# An antibody Fv against an EF-hand domain-containing protein

The binder covered a surface of an EF-hand domain-containing protein where helices presented hydrophobic side chains and glutamates beside an aspartate-rich loop. All structures and binding effects here were computed rather than measured, and the predictions may be mistaken.

Target sequence: MIKGRLKNGFDIILQDEAVDDFEVFEALCDLEGDDADMKQILFIYRRLLGKEQYEALKAYLTEKDGRISLTEMMEILEEILGMSNETKNS

Starting design: VH: DVQLKQSGSSLVQPSQSLSVTCTVSGFLFEVARVHWVRQSPGKGLEWLGVIKGGGETDYNAAFISRLSITKDNSKSQVFFKMNSLQARDTAIYYCARLKFPPLPGLARSYWGQGTSVTVSS VL: DIQVTQTPSSLSASLGGKVTITCKTSQDVNNRLAWYQHKPGKGPRLLIHYVSILAPGIPSRFSGSGSGRDYSFSISNLEPEDIATYYCLQSGSPLTFGGGTKLEIK

Predicted structure:
């Protein structure tokens, strides 16, 4: 279990199974490719955070900013993935 | 956020090999595609190849016979090797993380600082 | 591999003016076409991707258009900071850069 705080102040918990998920890895690789399916962002978020945390994150952003930016969601996803990578590399 | 740091500049004798290490920071390394591009005085920017998240590579056909790109996920490092260098291979060599999705704000263009390579005659 | 032909190879223009650079590809690239600025001593800077989408922080005086095999890039209201070499990039794998256009401002 990985616990962290995003730069925007939102607290998250990543389960070990979520960060070690081959289907998440495949989806992330697809996002790097020529024919990236942006709906993969939704799949990745739901698998990494689970439904409850994902909805809470969206509510947090809506309350804080009045909208949910796709650009910010991608930056947050990269930040979440960085938290998992720090655990693997330490 | 991804940062790319390259090994330093090289002076290379003709027919020798070039090796450049690109160290990437951030979780996205395991899935990220890392491209290699060079800039030469005579030809400008040339794409050399890419290593993908699963370790598969694509190379520019003009370089495929002498180019090898590998990586080590545990060290977040990409290794670029090019054999049989000649004077025409004098260039600045870059590693880069490049993404070009068809949506505003989602493109990424992160470049290493470059590795200056001079092939002496 | 896809061939990319960029014209012109160099140009000279006045401050406040407009320039246009073209790229032709050997086959349809499905709008996978980007434009880069490259200055000596700096890494390449992405200006435009997917034909016409401005990268973050790029001013609207930069524009791109085209489809199929024929693509154009324009800079209006030229400023001294625009002195650079410009490249198109066919951004599908395998990537292919155009030959570049060196822009000078009088």
């Amino acid at each position: 279990m990985i616990k962290g705080r995003l730069k925007n102040g939102f607290d998250i918990i990543l389960q070990d199974e979520a960060v070690d998920d081959f289907e998440v890895f495949e989806a992330l690789c697809d996002l790097e490719g020529d024919d990236a399916d942006m709906k993969q962002i939704l799949f990745i978020y739901r698998r990494l955070l689970g439904k409850e945390q994902y909805e809470a994150l969206k509510a947090y952003l809506t309350e804080k900013d009045g909208r949910i930016s796709l650009t910010e969601m991608m930056e947050i996803l990269e930040e979440i993935l960085g938290m998992s990578n720090e655990t693997k590399n330490s | 956020d991804v940062q790319l740091k390259q090994s330093g500049s090289s002076l290379v004798q003709p027919s020798q090999s070039l090796s450049v290490t690109c160290t990437v920071s951030g979780f996205l390394f395991e899935v990220a595609r890392v491209h290699w591009v060079r800039q030469s005085p005579g030809k400008g920017l040339e794409w050399l190849g890419v290593i993908k998240g699963g370790g598969e590579t694509d190379y520019n056909a003009a370089f495929i016979s002498r180019l090898s790109i590998t990586k080590d996920n545990s060290k977040s490092q990409v290794f670029f090797k090019m054999n049989s260098l000649q004077a025409r291979d004098t260039a600045i060599y870059y590693c880069a993380r490049l993404k070009f999705p068809p949506l505003p704000g989602l493109a990424r263009s992160y470049w290493g600082q470059g590795t200056s390579v001079t092939v002496s005659s | 591999d896809i061939q990319v032909t960029q014209t012109p190879s160099s140009l000279s223009a006045s401050l406040g003016g407009k320039v246009t650079i073209t790229c032709k590809t050997s086959q349809d690239v499905n709008n996978r076409l980007a434009w880069y600025q490259h200055k000596p001593g700096k890494g390449p800077r992405l200006l435009i991707h997917y034909v016409s989408i401005l990268a973050p922080g790029i001013p609207s005086r930069f524009s791109g258009s085209g489809s199929g095999r024929d693509y154009s890039f324009s800079i209006s209201n030229l400023e001294p900071e625009d002195i650079a070499t410009y490249y198109c990039l066919q951004s599908g794998s395998p990537l292919t850069f155009g030959g570049g256009t060196k822009l000078e401002i009088k």

Numbering ran sequentially along each chain, without an antibody numbering scheme. Each variant was made from and compared with the working design, the best so far, and its changes were carried forward only if it ranked better.

## Around the acidic loop and target Glu32

The first variant combined VH Gly26→Ala with VL Arg32→Ser. The glycine had no steady target contact, while the arginine lay against target Asp34, hydrogen-bonded to its backbone and formed a salt bridge with Asp35. The variant ranked far worse. It could not be placed confidently on the target, and either lost charge pairing or reduced backbone freedom may have contributed.

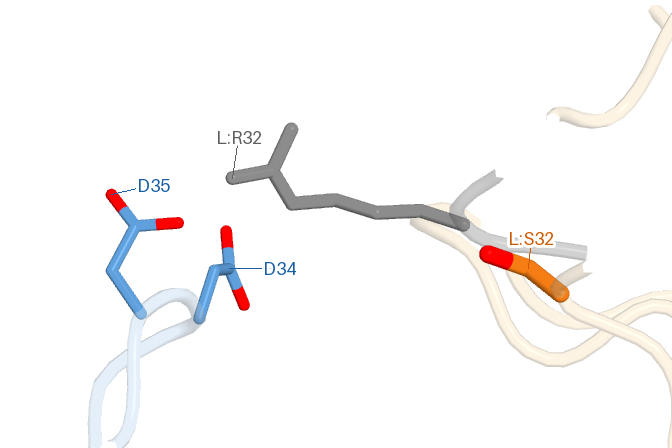
VL Arg32→Ser is shown with the old side chain gray, the new one orange, and target Asp34 and Asp35 blue. The close-ups each come from a single predicted structure, whose polar contacts are dashed; the text counts only contacts that most of the models share.

VH Gly26→Ser came with VH Lys99→His, replacing a lysine that rested on target Glu32 and paired with its charge. The predicted effect was strongly negative, and no reliable pose emerged. Histidine, shorter and mostly neutral, may have suited that site poorly, although the glycine was again a competing explanation.

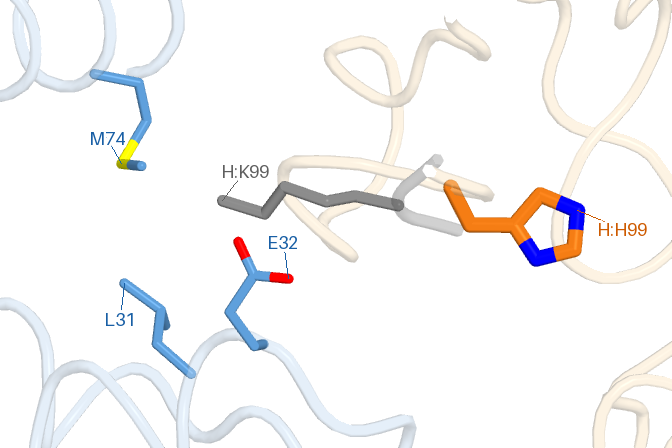
VH Lys99→His is shown with target Leu31, Glu32 and Met74.

Next came VH Arg33→Asn and VH Leu106→Val. The arginine had packed against target Glu32 and bonded to it through its own backbone; the leucine had touched target Leu70 and Met74. This pair ranked worse. Its placement was uncertain, but either shorter side chain could have sacrificed packing.

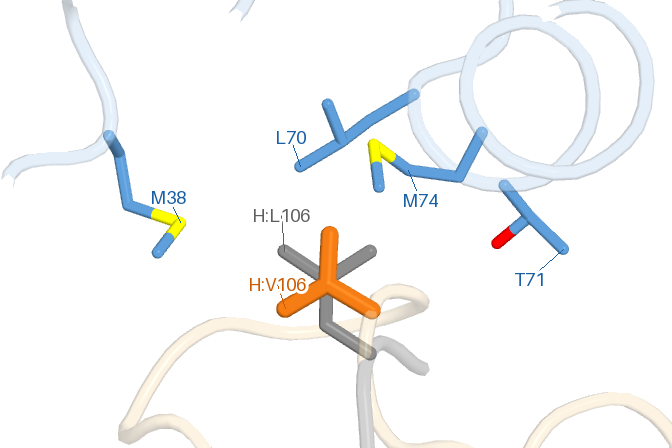
VH Leu106→Val is shown with target Met38, Leu70, Thr71 and Met74.

VH Arg97→Tyr and VH Pro104→Lys replaced a salt-bridge partner of target Glu32 and a proline that grazed target Thr71. Their predicted effect was negative. Tyrosine hydrogen-bonded to Glu32, lysine only grazed Thr71, and VH Leu106 lost contact with target Leu70. A neutral hydrogen bond may have been a poor substitute for charge pairing.

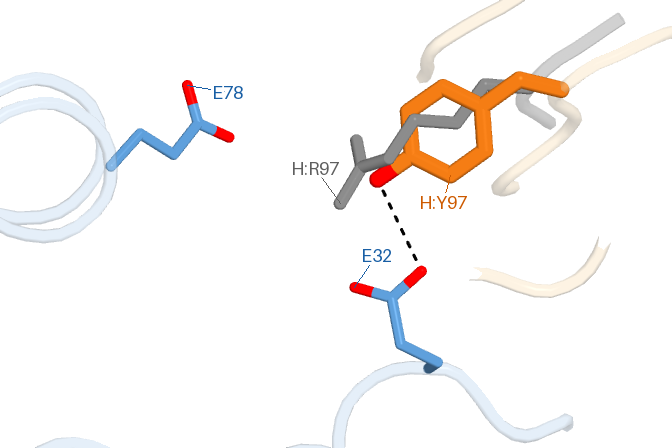
VH Arg97→Tyr is shown with target Glu32 and Glu78.

## The helical face and its edges

VH Gly105→Asn altered another residue in light contact with target Thr71. The ranking hardly moved. Both the asparagine and VH Leu106 now packed against Thr71, so the added contact brought no evident benefit.

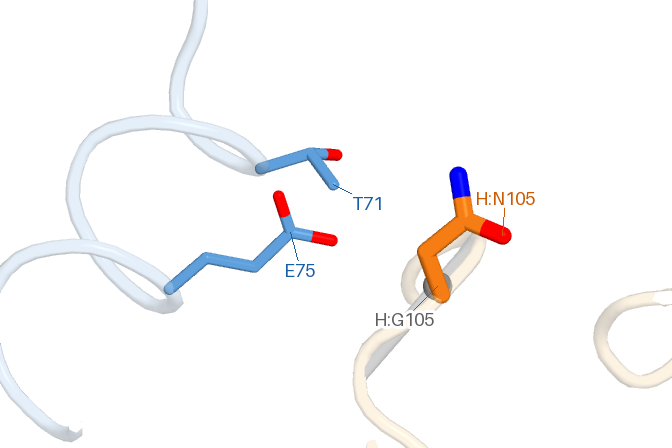
VH Gly105→Asn is shown near target Thr71 and Glu75, with the old binder laid onto the new pose.

VH Glu30→Thr was paired with VL Ser91→Gly. The glutamate had formed a salt bridge with target Lys88, and the serine had brushed target Asp34. Together they ranked far worse, with no dependable pose. Threonine may have fitted poorly, or glycine may have loosened the VL loop.

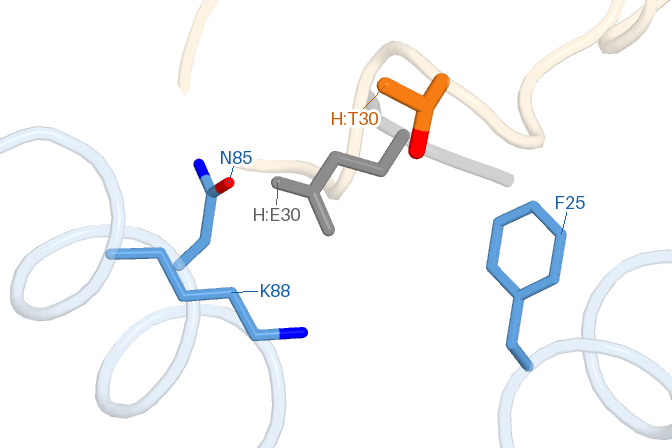
VH Glu30→Thr is shown with target Phe25, Asn85 and Lys88.

VH Arg33→Lys exchanged the residue lying against target Glu32 for another positive one. The predicted effect was negative. No confident placement was found, but the result suggested that charge alone could not replace arginine's broad guanidinium group.

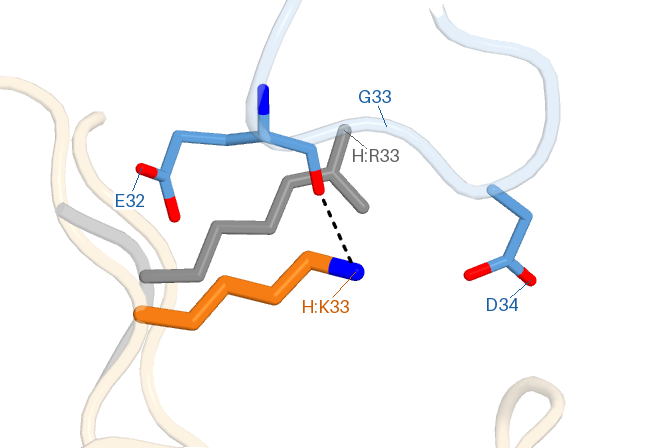
VH Arg33→Lys is shown with target Glu32, Gly33 and Asp34.

VH Phe27→Trp and VH Gly53→Val enlarged residues with only glancing contacts, the former with target Leu81 and Asn85, the latter with Phe25 and Cys29. The variant ranked worse. Its pose remained unresolved, leaving crowding at either site as one possible cause.

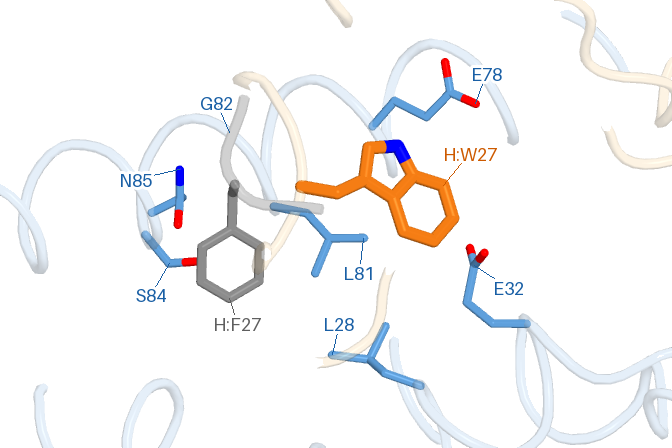
VH Phe27→Trp is shown amid target residues including Leu28, Leu81 and Asn85.

VH Val31→Thr introduced a hydroxyl where valine had nestled against target Phe25, Leu28 and Cys29. The predicted effect was roughly neutral. Threonine kept those contacts, probably because it shares valine's size and branched shape.

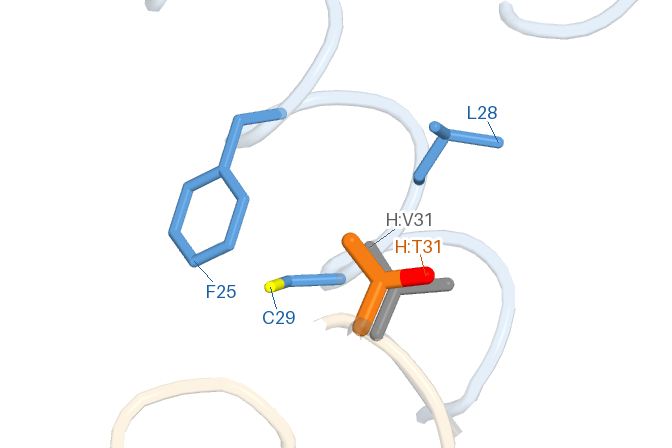
VH Val31→Thr is shown with target Phe25, Leu28 and Cys29.

VH Arg33→Asn was then tried alone at the contact with target Glu32. It ranked worse. The backbone hydrogen bond survived but the packing disappeared, suggesting that asparagine was too short. This change could therefore have explained the earlier result with VH Leu106→Val.

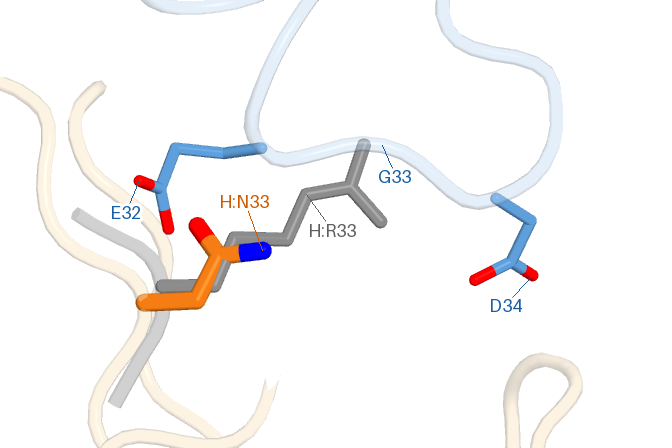
VH Arg33→Asn is shown with target Glu32, Gly33 and Asp34.

VH Glu30→Arg reversed the charge paired with target Lys88, while VH Val31→Thr revisited the patch of target Phe25, Leu28 and Cys29. This variant ranked better, and both changes entered the working design. Arginine hydrogen-bonded to the backbone of target Val19 and threonine retained the patch, although VH Leu106 left target Leu70. Since threonine alone had been neutral, arginine and its longer reach were the likelier source of the gain.

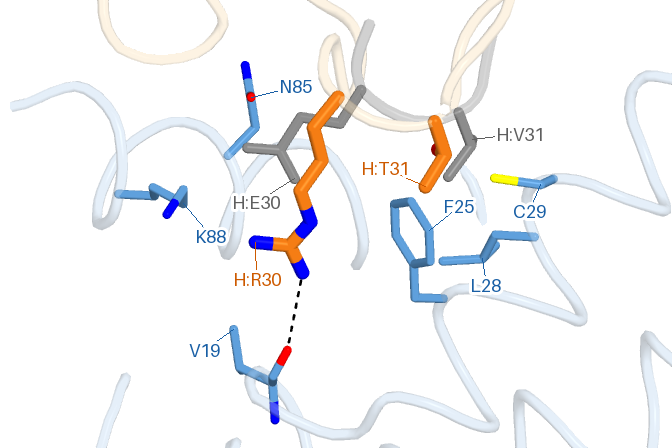
VH Glu30→Arg and Val31→Thr are shown with target Val19, Phe25, Leu28, Cys29 and Lys88.

## From the acidic loop to target Leu81

VH Arg33→Asp put an acid where arginine had packed against and hydrogen-bonded with target Glu32. The predicted effect was strongly negative. No trustworthy pose resulted; repulsion from the acidic surface plausibly compounded the loss of arginine's shape.

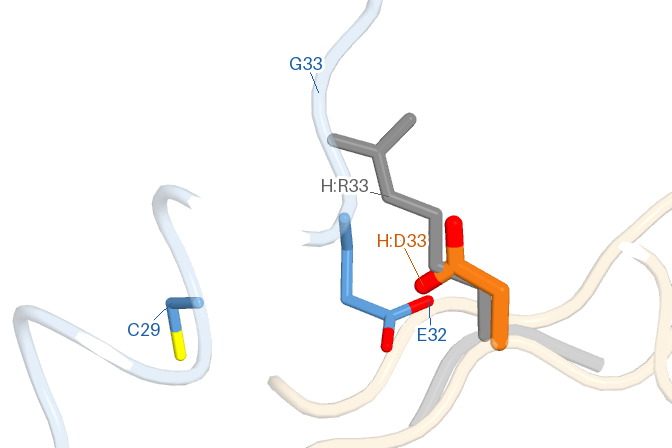
VH Arg33→Asp is shown with target Cys29, Glu32 and Gly33.

VH Gly54→Ala accompanied VL Arg32→His. The glycine had skimmed target Cys29, and the arginine had engaged target Asp34 and Asp35. The variant ranked about level with the working design. Alanine brushed target Phe25, and histidine packed against Asp34 without the hydrogen bond or salt bridge. VH Pro104 also lost a backbone hydrogen bond to target Thr71. The contacts did not explain why these losses were tolerated.

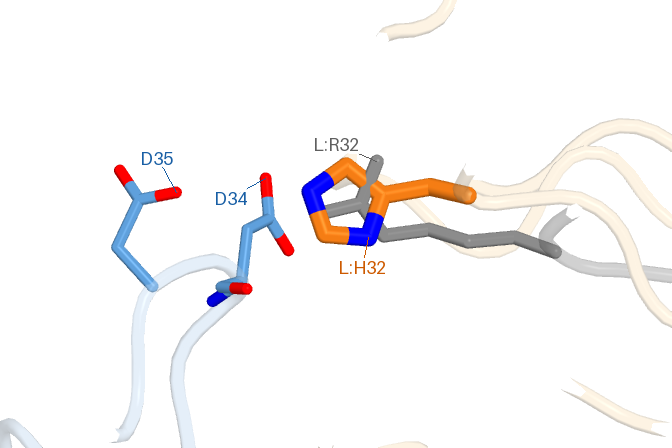
VL Arg32→His is shown with target Asp34 and Asp35.

VH Leu28→Tyr placed an aromatic ring where leucine had rested on target Leu81 and Asn85. The predicted effect was positive, and the change was kept. Tyrosine spanned target Leu28 and Leu81, probably filling that hydrophobic surface more fully. VH Leu106 regained target Leu70, while VH Phe27 and Pro104 lost backbone hydrogen bonds to target Asn85 and Thr71, respectively.

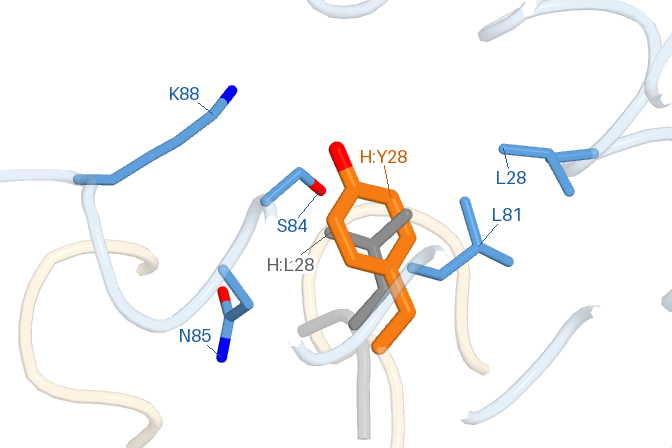
VH Leu28→Tyr is shown with target Leu28, Leu81 and Asn85.

VH Arg33→Lys returned alongside VL Ser93→Gly. The arginine had lain against target Glu32, and the serine's backbone had hydrogen-bonded to target Asp34. The combination ranked far worse. Lysine preserved the packing and backbone bond at Glu32, but glycine made no steady contact. Elsewhere, VH Asp1 formed a salt bridge with target Lys7, and VH Ser76 a hydrogen bond with target Asn89. A looser VL loop may have added to the penalty seen earlier for lysine alone.

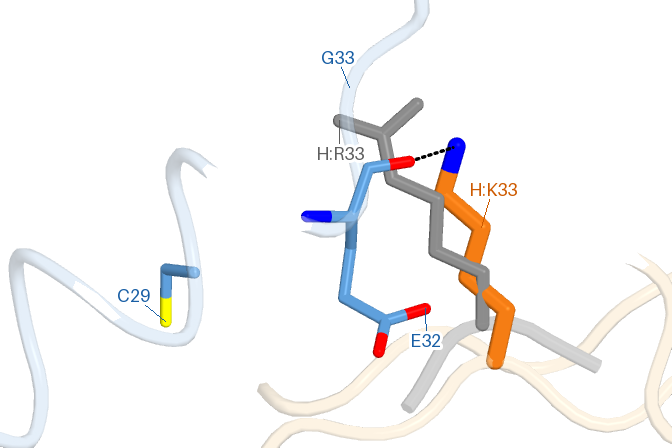
VH Arg33→Lys is shown with target Cys29, Glu32 and Gly33.

VH Lys99→Asn and VH Pro101→Ser replaced the lysine salt-bridged to target Glu32 and a proline with no stable contact. The variant ranked better and became the working design. Asparagine hydrogen-bonded to the backbone of target Leu31, and serine grazed target Ala36. VH Leu103 gained packing against target Ala36 and Asp37, VH Pro104 replaced VH Leu106 on target Leu70, and VH Arg33 lost its backbone bond to target Glu32. The CDR-H3 loop seemed to have settled more closely, though neither change could be credited alone.

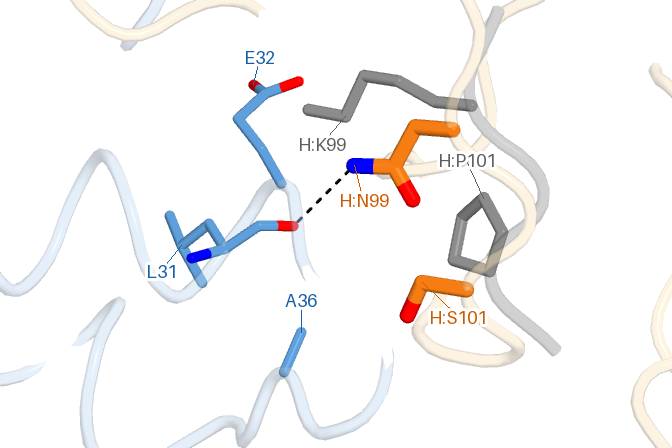
VH Lys99→Asn and Pro101→Ser are shown with target Leu31, Glu32 and Ala36.

## The whole interface

The best design carried VH Leu28→Tyr, Glu30→Arg, Val31→Thr, Lys99→Asn and Pro101→Ser, with VL unchanged. It ranked far better than the start, and its interface was predicted with moderate confidence.

Final design: VH: DVQLKQSGSSLVQPSQSLSVTCTVSGFYFRTARVHWVRQSPGKGLEWLGVIKGGGETDYNAAFISRLSITKDNSKSQVFFKMNSLQARDTAIYYCARLNFSPLPGLARSYWGQGTSVTVSS VL: DIQVTQTPSSLSASLGGKVTITCKTSQDVNNRLAWYQHKPGKGPRLLIHYVSILAPGIPSRFSGSGSGRDYSFSISNLEPEDIATYYCLQSGSPLTFGGGTKLEIK

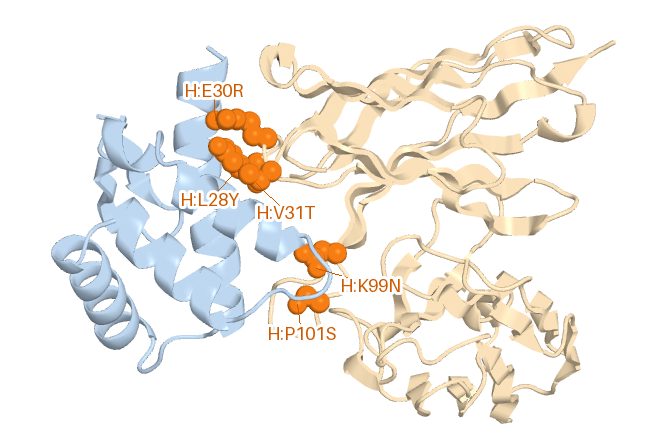
The final complex is shown with the target pale blue, the binder pale orange and the changed side chains as orange spheres.

On the helices, the predictions favored an aromatic residue at VH 28 against target Leu28 and Leu81, and a small branched one, valine or threonine, at VH 31. Arginine appeared useful at VH 30, although in the final model it sat near the like-charged target Lys88 without its earlier bond to target Val19. In CDR-H3, the small polar pair VH Asn99 and Ser101 was favored, with VH Leu103 and Pro104 supplying nonpolar packing.

Against the acidic residues, the favored design kept its arginines: VH Arg33 and Arg97 at target Glu32, VH Arg108 at target Glu78, and VL Arg32 at target Asp34 and Asp35, where histidine was also tolerated in one pairing. The predictions most clearly discouraged replacing VH Arg33, especially with an acid. Paired changes gave less certain warnings against replacing VH Gly26 or Arg97, enlarging VH 27 and 53, or putting glycine at VL 91 or 93.